Scientist: The target is an XkdX family protein from Bacillus: MEWFKCIQYCYSWKAYNDEDVAKYVELGKITDIQYKEITGKEYPFPSDVPSGETDEPAGVELNKEG

The starting binder is a nanobody, numbered sequentially along its chain: EVQLVESGGGLVQPGGSLRLSCAASGFSDFDEYVIGWVRRAPGKGEELVARIFPFFGATSYADSVKGRFTISADISKNTAYLQMNSLRVEDTAVYYCAKGDVEDFPRGLDFDYWGQGTLVTVSS

Backbone model:
Amino acid sequence: MEWFKCIQYCYSWKAYNDEDVAKYVELGKITDIQYKEITGKEYPFPSDVPSGETDEPAGVELNKEG
Amino acid sequence: EVQLVESGGGLVQPGGSLRLSCAASGFSDFDEYVIGWVRRAPGKGEELVARIFPFFGATSYADSVKGRFTISADISKNTAYLQMNSLRVEDTAVYYCAKGDVEDFPRGLDFDYWGQGTLVTVSS
């Protein structure tokens, strides 16, 4: 179980944040249960509710200047 | 056989810079291991200075060196580096490169292979 321990180790170094760990769930390298074990937080499942999706690309910010 | 060969030590003035290298051989998955630098000053115990997990691109530093030292790795050369800037007299030590397998690290970093060390002397 190399992936879980490696990612847990990187998180313990503070080199990985919660978002970094979450990417490995999305890649199928660890599970959402392992995410919780590493971070102590619930895995943020994607929201499929668009709120201005057309002006919210990847890395988008919800702001009022728009 | 696993070998770690340090180089780049020497005499340097306070405020100066030095770059240590750790050339690794005898294993094929350099990027899947943690590589660390541990120093031992005269009359003092060992201090983990910096570590890198090249496959995951993660680094960690002792508070005593944060902002002054940078660890890096060149996976294609199986080599790790420690860039030491703003050197102080208290950085004087023998610096050892060490390698650890994550499967052998339940909570802490246990290094299973060590180089012979390279002496860094910071003195004017």

Colleague: All the structures and binding effects we discuss are computed predictions rather than laboratory measurements.

Scientist: True or false: V34N/R51K would favor binding over the starting design.

Colleague: False; predicted binding is far weaker. The binder's Val34 rests against target Tyr9 and Trp13, and its Arg51 also meets that tryptophan. The variant has no reliable pose. A polar asparagine and the loss of arginine's flat end may both suit these rings poorly. The starting design stays.

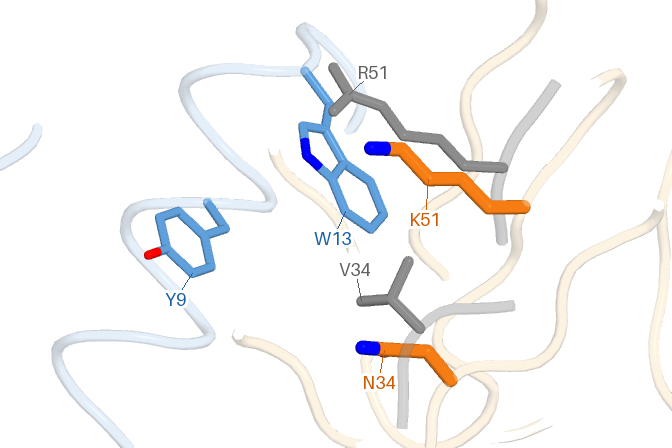
V34N/R51K beside target Tyr9 and Trp13, with old side chains gray, new ones orange and target residues blue. Throughout, dashed lines are the polar contacts of just the one model drawn; the discussion ignores those that don't recur across predictions.

Scientist: Sort D29G/F53L/G57R/F105Y into one of three bins: stronger binder, weaker binder, or no change.

Colleague: Stronger binder, by prediction. The smaller Leu53 keeps target Cys6 and Trp13 but gives up Cys10, while binder Tyr105 lies against target Tyr9 as phenylalanine did. Binder positions 29 and 57 make no steady contact before or after. Elsewhere, binder Val102 gains target Glu2, and binder Val34 loses target Tyr9. No single mutation can take the credit; all four carry forward.

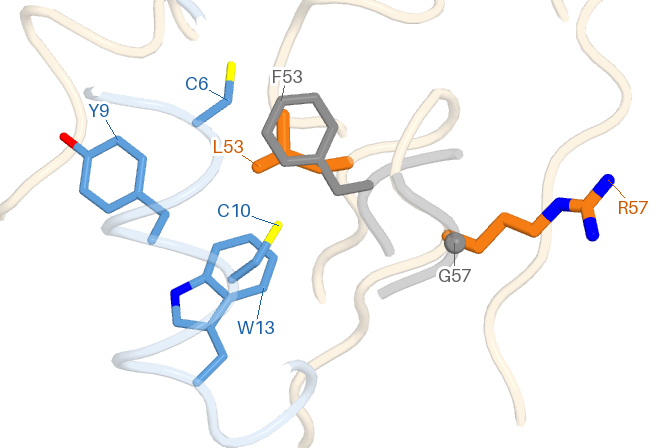
F53L/G57R with target Cys6, Tyr9, Cys10 and Trp13.

Scientist: Hypothetically, would adding V34I/E103N make binding worse or better?

Colleague: Better, the predictions say. Isoleucine's extra carbon reaches target Tyr9 while keeping Trp13. Binder Glu103 sat near the target's similarly negative Glu2, and neutral asparagine keeps that contact without the repulsion. Either could help, and both join the best design so far.

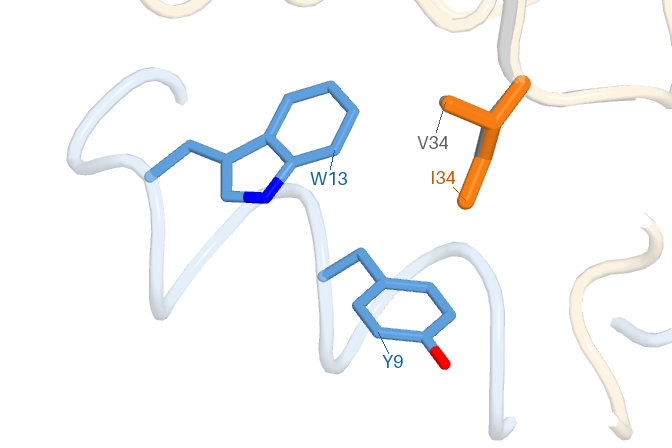
V34I with target Tyr9 and Trp13, the old binder laid onto the new pose.

Scientist: Is the F56N/T59V variant predicted to bind more strongly?

Colleague: No, it appears to bind far more weakly, with no dependable placement. Binder Phe56 nestles among target Met1, Trp3, Cys6, Cys10, Tyr16 and Tyr24, with a backbone hydrogen bond to Tyr16. Binder Thr59 only grazes target Trp13 and Ala15. A small polar residue in that hydrophobic pocket is the likelier problem, but neither mutation is kept.

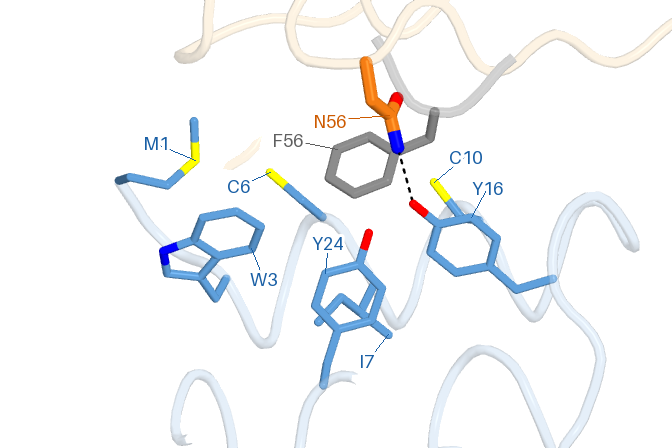
F56N with target Trp3, Cys6, Cys10, Tyr16 and Tyr24.

Scientist: Would you keep F55L or drop it?

Colleague: Drop it; predicted binding suffers. Binder Phe55 leans on target Met1 and Trp3, whereas leucine finds no steady partner. The neighboring Phe56 picks up target Ile7, apparently without compensating. Position 55 probably needs the ring's reach as well as hydrophobicity.

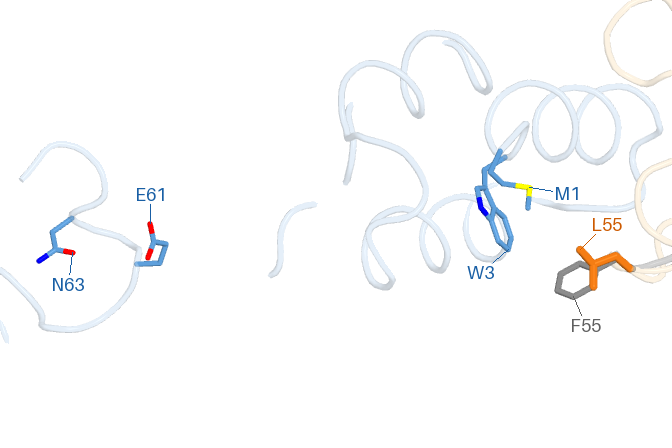
F55L with target Met1, Trp3, Glu61 and Asn63.

Scientist: What would you expect from R107D?

Colleague: Expect roughly unchanged binding. Neither side chain holds a contact with the target, which may be why even reversing the charge matters little. The best design so far retains Arg107.

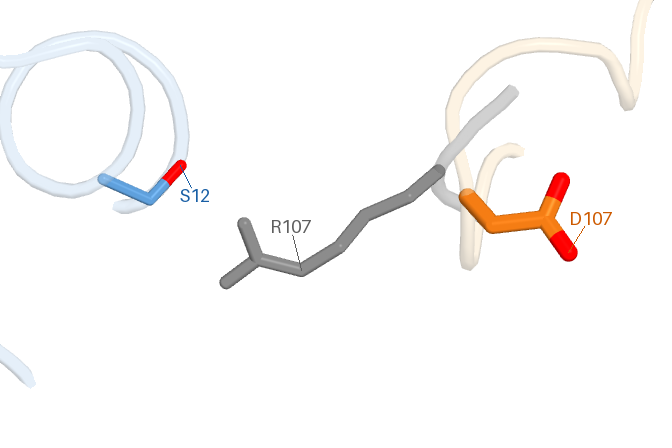
R107D with target Ser12.

Scientist: True or false: relative to the best design so far, I34V/Y105F would favor binding.

Colleague: False; it is predicted to disfavor binding heavily, so both are dropped. The shorter Val34 loses target Tyr9, while binder Phe105 preserves the packing and backbone hydrogen bond with that residue. This points toward position 34, though losing the tyrosine hydroxyl could matter too.

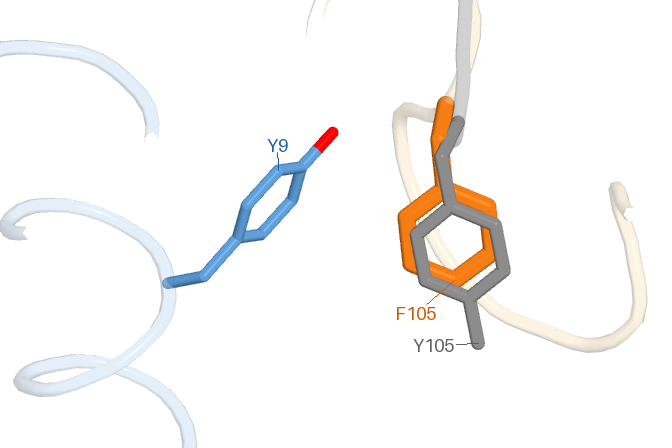
Y105F with target Tyr9.

Scientist: Which bin takes L53V/Y105F: stronger, weaker, or no change?

Colleague: Much weaker in the prediction, with no trustworthy pose. Valine may be too short to replace leucine against target Cys6 and Trp13. However, Y105F, facing target Tyr9, appears in both this round and the previous one, so the missing hydroxyl remains a suspect. Neither mutation stays.

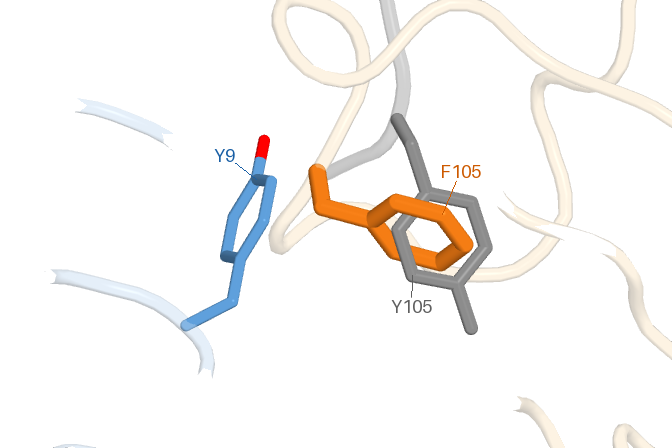
Y105F beside target Tyr9.

Scientist: Would L53M/N103Q make this binder worse or better?

Colleague: Far worse, as modelled. Methionine adds target Cys10 to leucine's contacts, and glutamine adds a hydrogen bond to target Glu2, though binder Val102 loses touch with that glutamate. These contacts don't explain so large a drop. Both mutations are set aside.

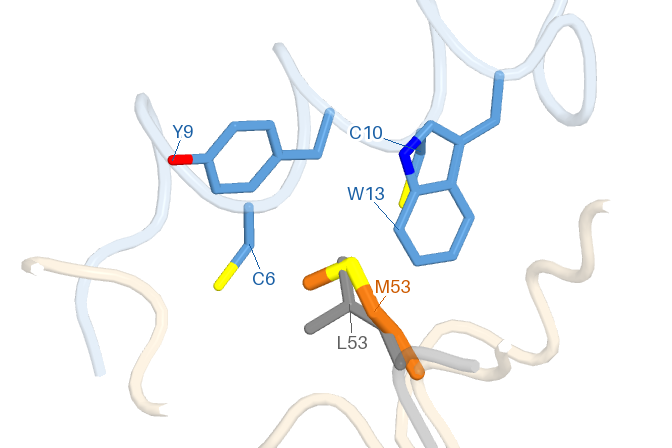
L53M with target Cys6, Tyr9, Cys10 and Trp13.

Scientist: Is the D31G variant predicted to bind more strongly?

Colleague: Yes, it appears to, and it becomes the best design so far. Neither residue at this CDR1 position steadily touches the target, so direct contacts offer no explanation. Removing a negative charge or letting the loop bend differently might help.

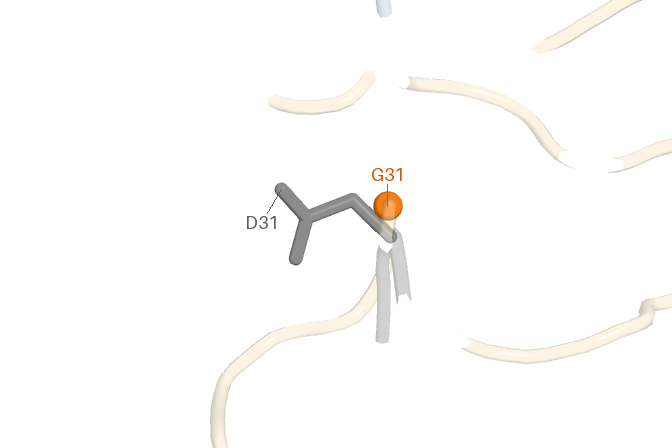
D31G, with no target residue close enough to be drawn.

Scientist: Would you keep or drop F55H/V102F?

Colleague: Drop it; computed binding suffers badly. The more polar histidine keeps target Met1 but loses Trp3 and Leu62. Binder Phe102 still meets target Glu2, Lys5, Cys6 and Tyr9, yet lacks valine's backbone hydrogen bond to Tyr9. Binder Asn103 also loses target Glu2. Either mutation could be responsible.

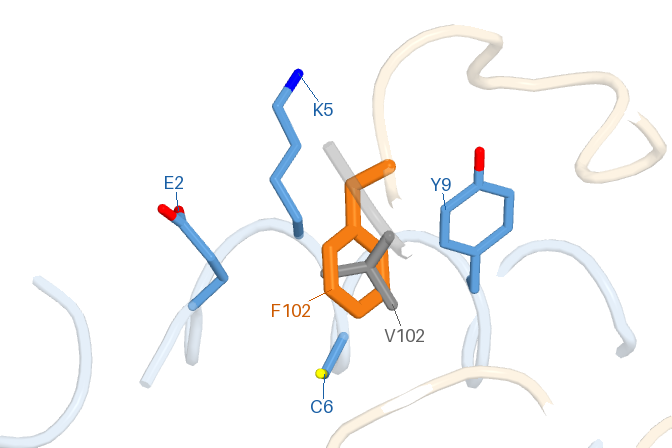
V102F with target Glu2, Lys5, Cys6 and Tyr9.

Scientist: What would you expect if I52V/A58V were applied?

Colleague: Expect much weaker binding, so neither carries forward. Binder position 52 only brushes target Trp13 either way. Binder Ala58 fits against target Cys10 and Trp13, and valine extends to Ala15 and Tyr16. Meanwhile, binder Phe56 loses both its packing and its backbone hydrogen bond with target Tyr16. The extra bulk at 58 probably disturbs that neighboring fit.

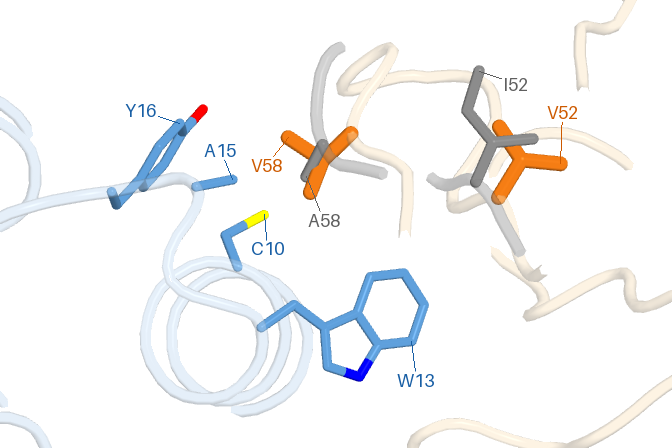
I52V/A58V with target Cys10, Trp13, Ala15 and Tyr16.

Scientist: True or false: R51N/L53I/F56W/Y105I would favor binding.

Colleague: False; predicted binding falls sharply, and no convincing complex emerges. Together these alter the side chains facing target Trp13, Cys6 and Tyr9 and the pocket lined by Tyr16. Their effects can't be separated, and all are discarded.

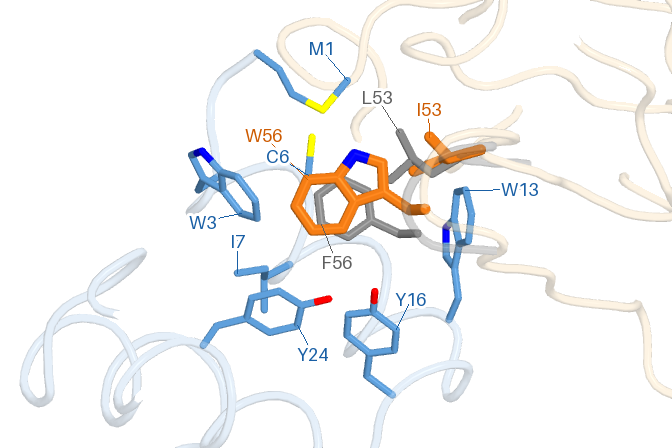
L53I/F56W with target Trp3, Cys6, Trp13, Tyr16 and Tyr24.

Scientist: Sort V102Y: stronger binder, weaker binder, or no change?

Colleague: A weaker binder is predicted, so valine stays. Tyrosine covers the same target residues, Glu2, Lys5, Cys6 and Tyr9, but loses the backbone hydrogen bond to Tyr9, which binder Asp104 now makes. As in the Phe102 variant, binder Asn103 leaves target Glu2 and binder Tyr105 gains target Gln8. A ring here seems to shift CDR3.

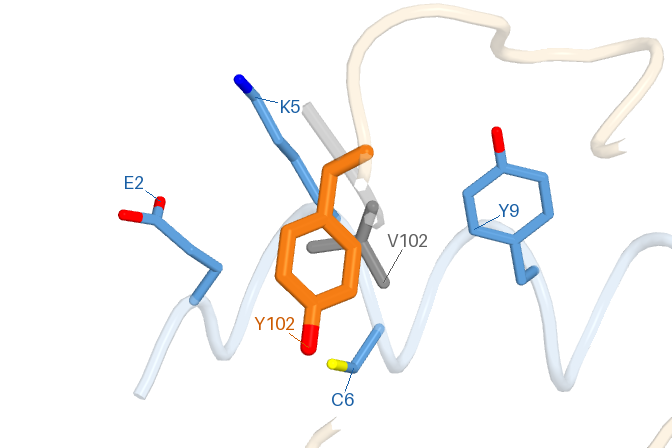
V102Y with target Glu2, Lys5, Cys6 and Tyr9.

Scientist: Hypothetically, would F56L make binding worse or better?

Colleague: Much worse, by prediction, and it is dropped. Leucine keeps target Cys6, Cys10 and Tyr24 and the backbone hydrogen bond, but no longer presses against target Met1, Trp3 or Tyr16. This single mutation suggests that a smaller hydrophobic side chain cannot fill the pocket.

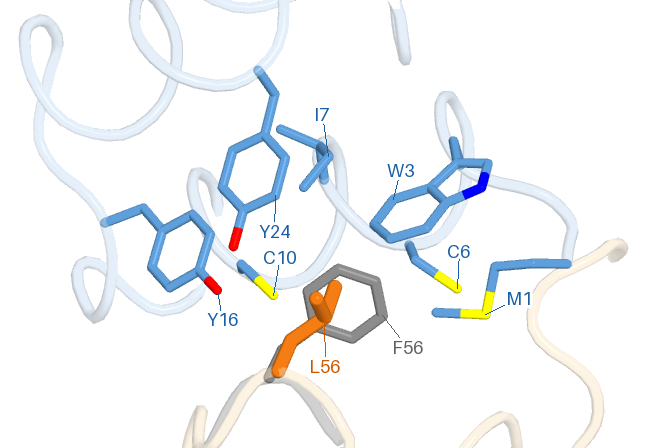
F56L with target Met1, Trp3, Cys6, Cys10, Tyr16 and Tyr24.

Scientist: Is F55I/F56W predicted to bind more strongly?

Colleague: No, it appears far weaker and isn't kept. Isoleucine holds target Met1 but loses Trp3 and Leu62. Tryptophan retains phenylalanine's packing partners and adds target Ile7, but loses the backbone hydrogen bond to target Tyr16. The missing ring at 55, an oversized one at 56, or both could be the cause.

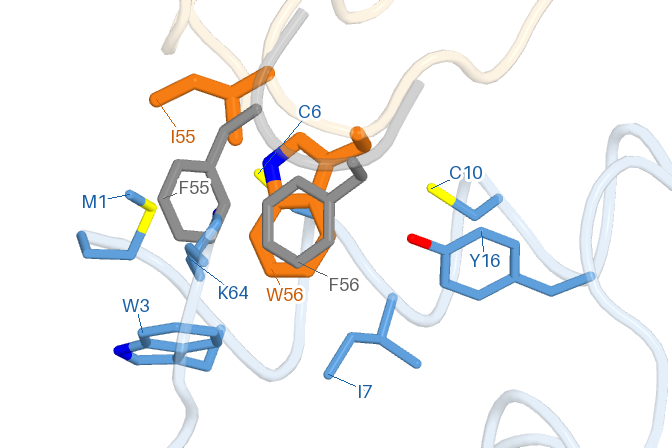
F55I/F56W with target Met1, Trp3, Ile7 and Tyr16.

Scientist: Which design is best overall?

Colleague: The one carrying D29G/D31G/V34I/F53L/G57R/E103N/F105Y, which has a confidently modelled interface and is predicted to bind far better than the start: EVQLVESGGGLVQPGGSLRLSCAASGFSGFGEYIIGWVRRAPGKGEELVARILPFFRATSYADSVKGRFTISADISKNTAYLQMNSLRVEDTAVYYCAKGDVNDYPRGLDFDYWGQGTLVTVSS

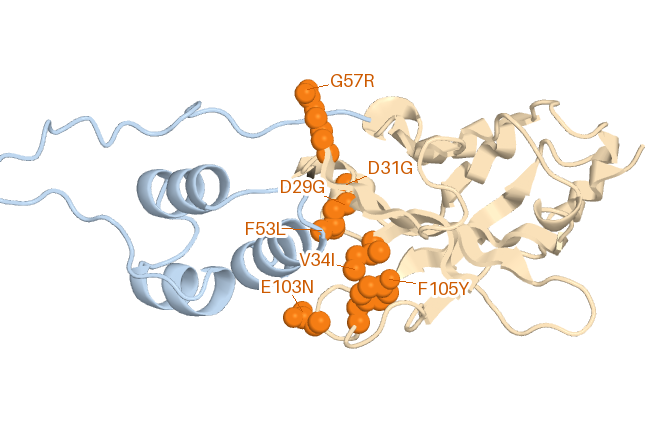
The final complex, with the target pale blue, the binder pale orange and side chains that differ from the start as orange spheres.

Scientist: What does this target want from a binder?

Colleague: The predictions favor a closely fitted hydrophobic surface. In CDR2, that means Phe56 in the pocket lined by target Trp3, Cys6, Cys10, Tyr16 and Tyr24, with binder Phe55 covering target Met1 and Trp3. The binder's Arg51, Leu53 and small Ala58 meet target Trp13, and its Ile34 spans that ring and target Tyr9. Binder Arg57 forms a salt bridge with target Glu65 in the final model, though its contribution is never isolated.

In CDR3, they favor compact Val102, neutral Asn103 beside target Glu2, and Tyr105 against target Tyr9. The evidence is clearest for positions 55, 56 and 102, each changed alone, and for glycine at 31, which seems to act indirectly. The rest is inferred from combined mutations.

They argue against removing the rings at 55 and 56 or adding one at 102, and more tentatively against shrinking 34 or enlarging 58. Extra contacts don't ensure better predicted binding, especially when the backbone hydrogen bonds from binder positions 56 and 102 are lost in exchange.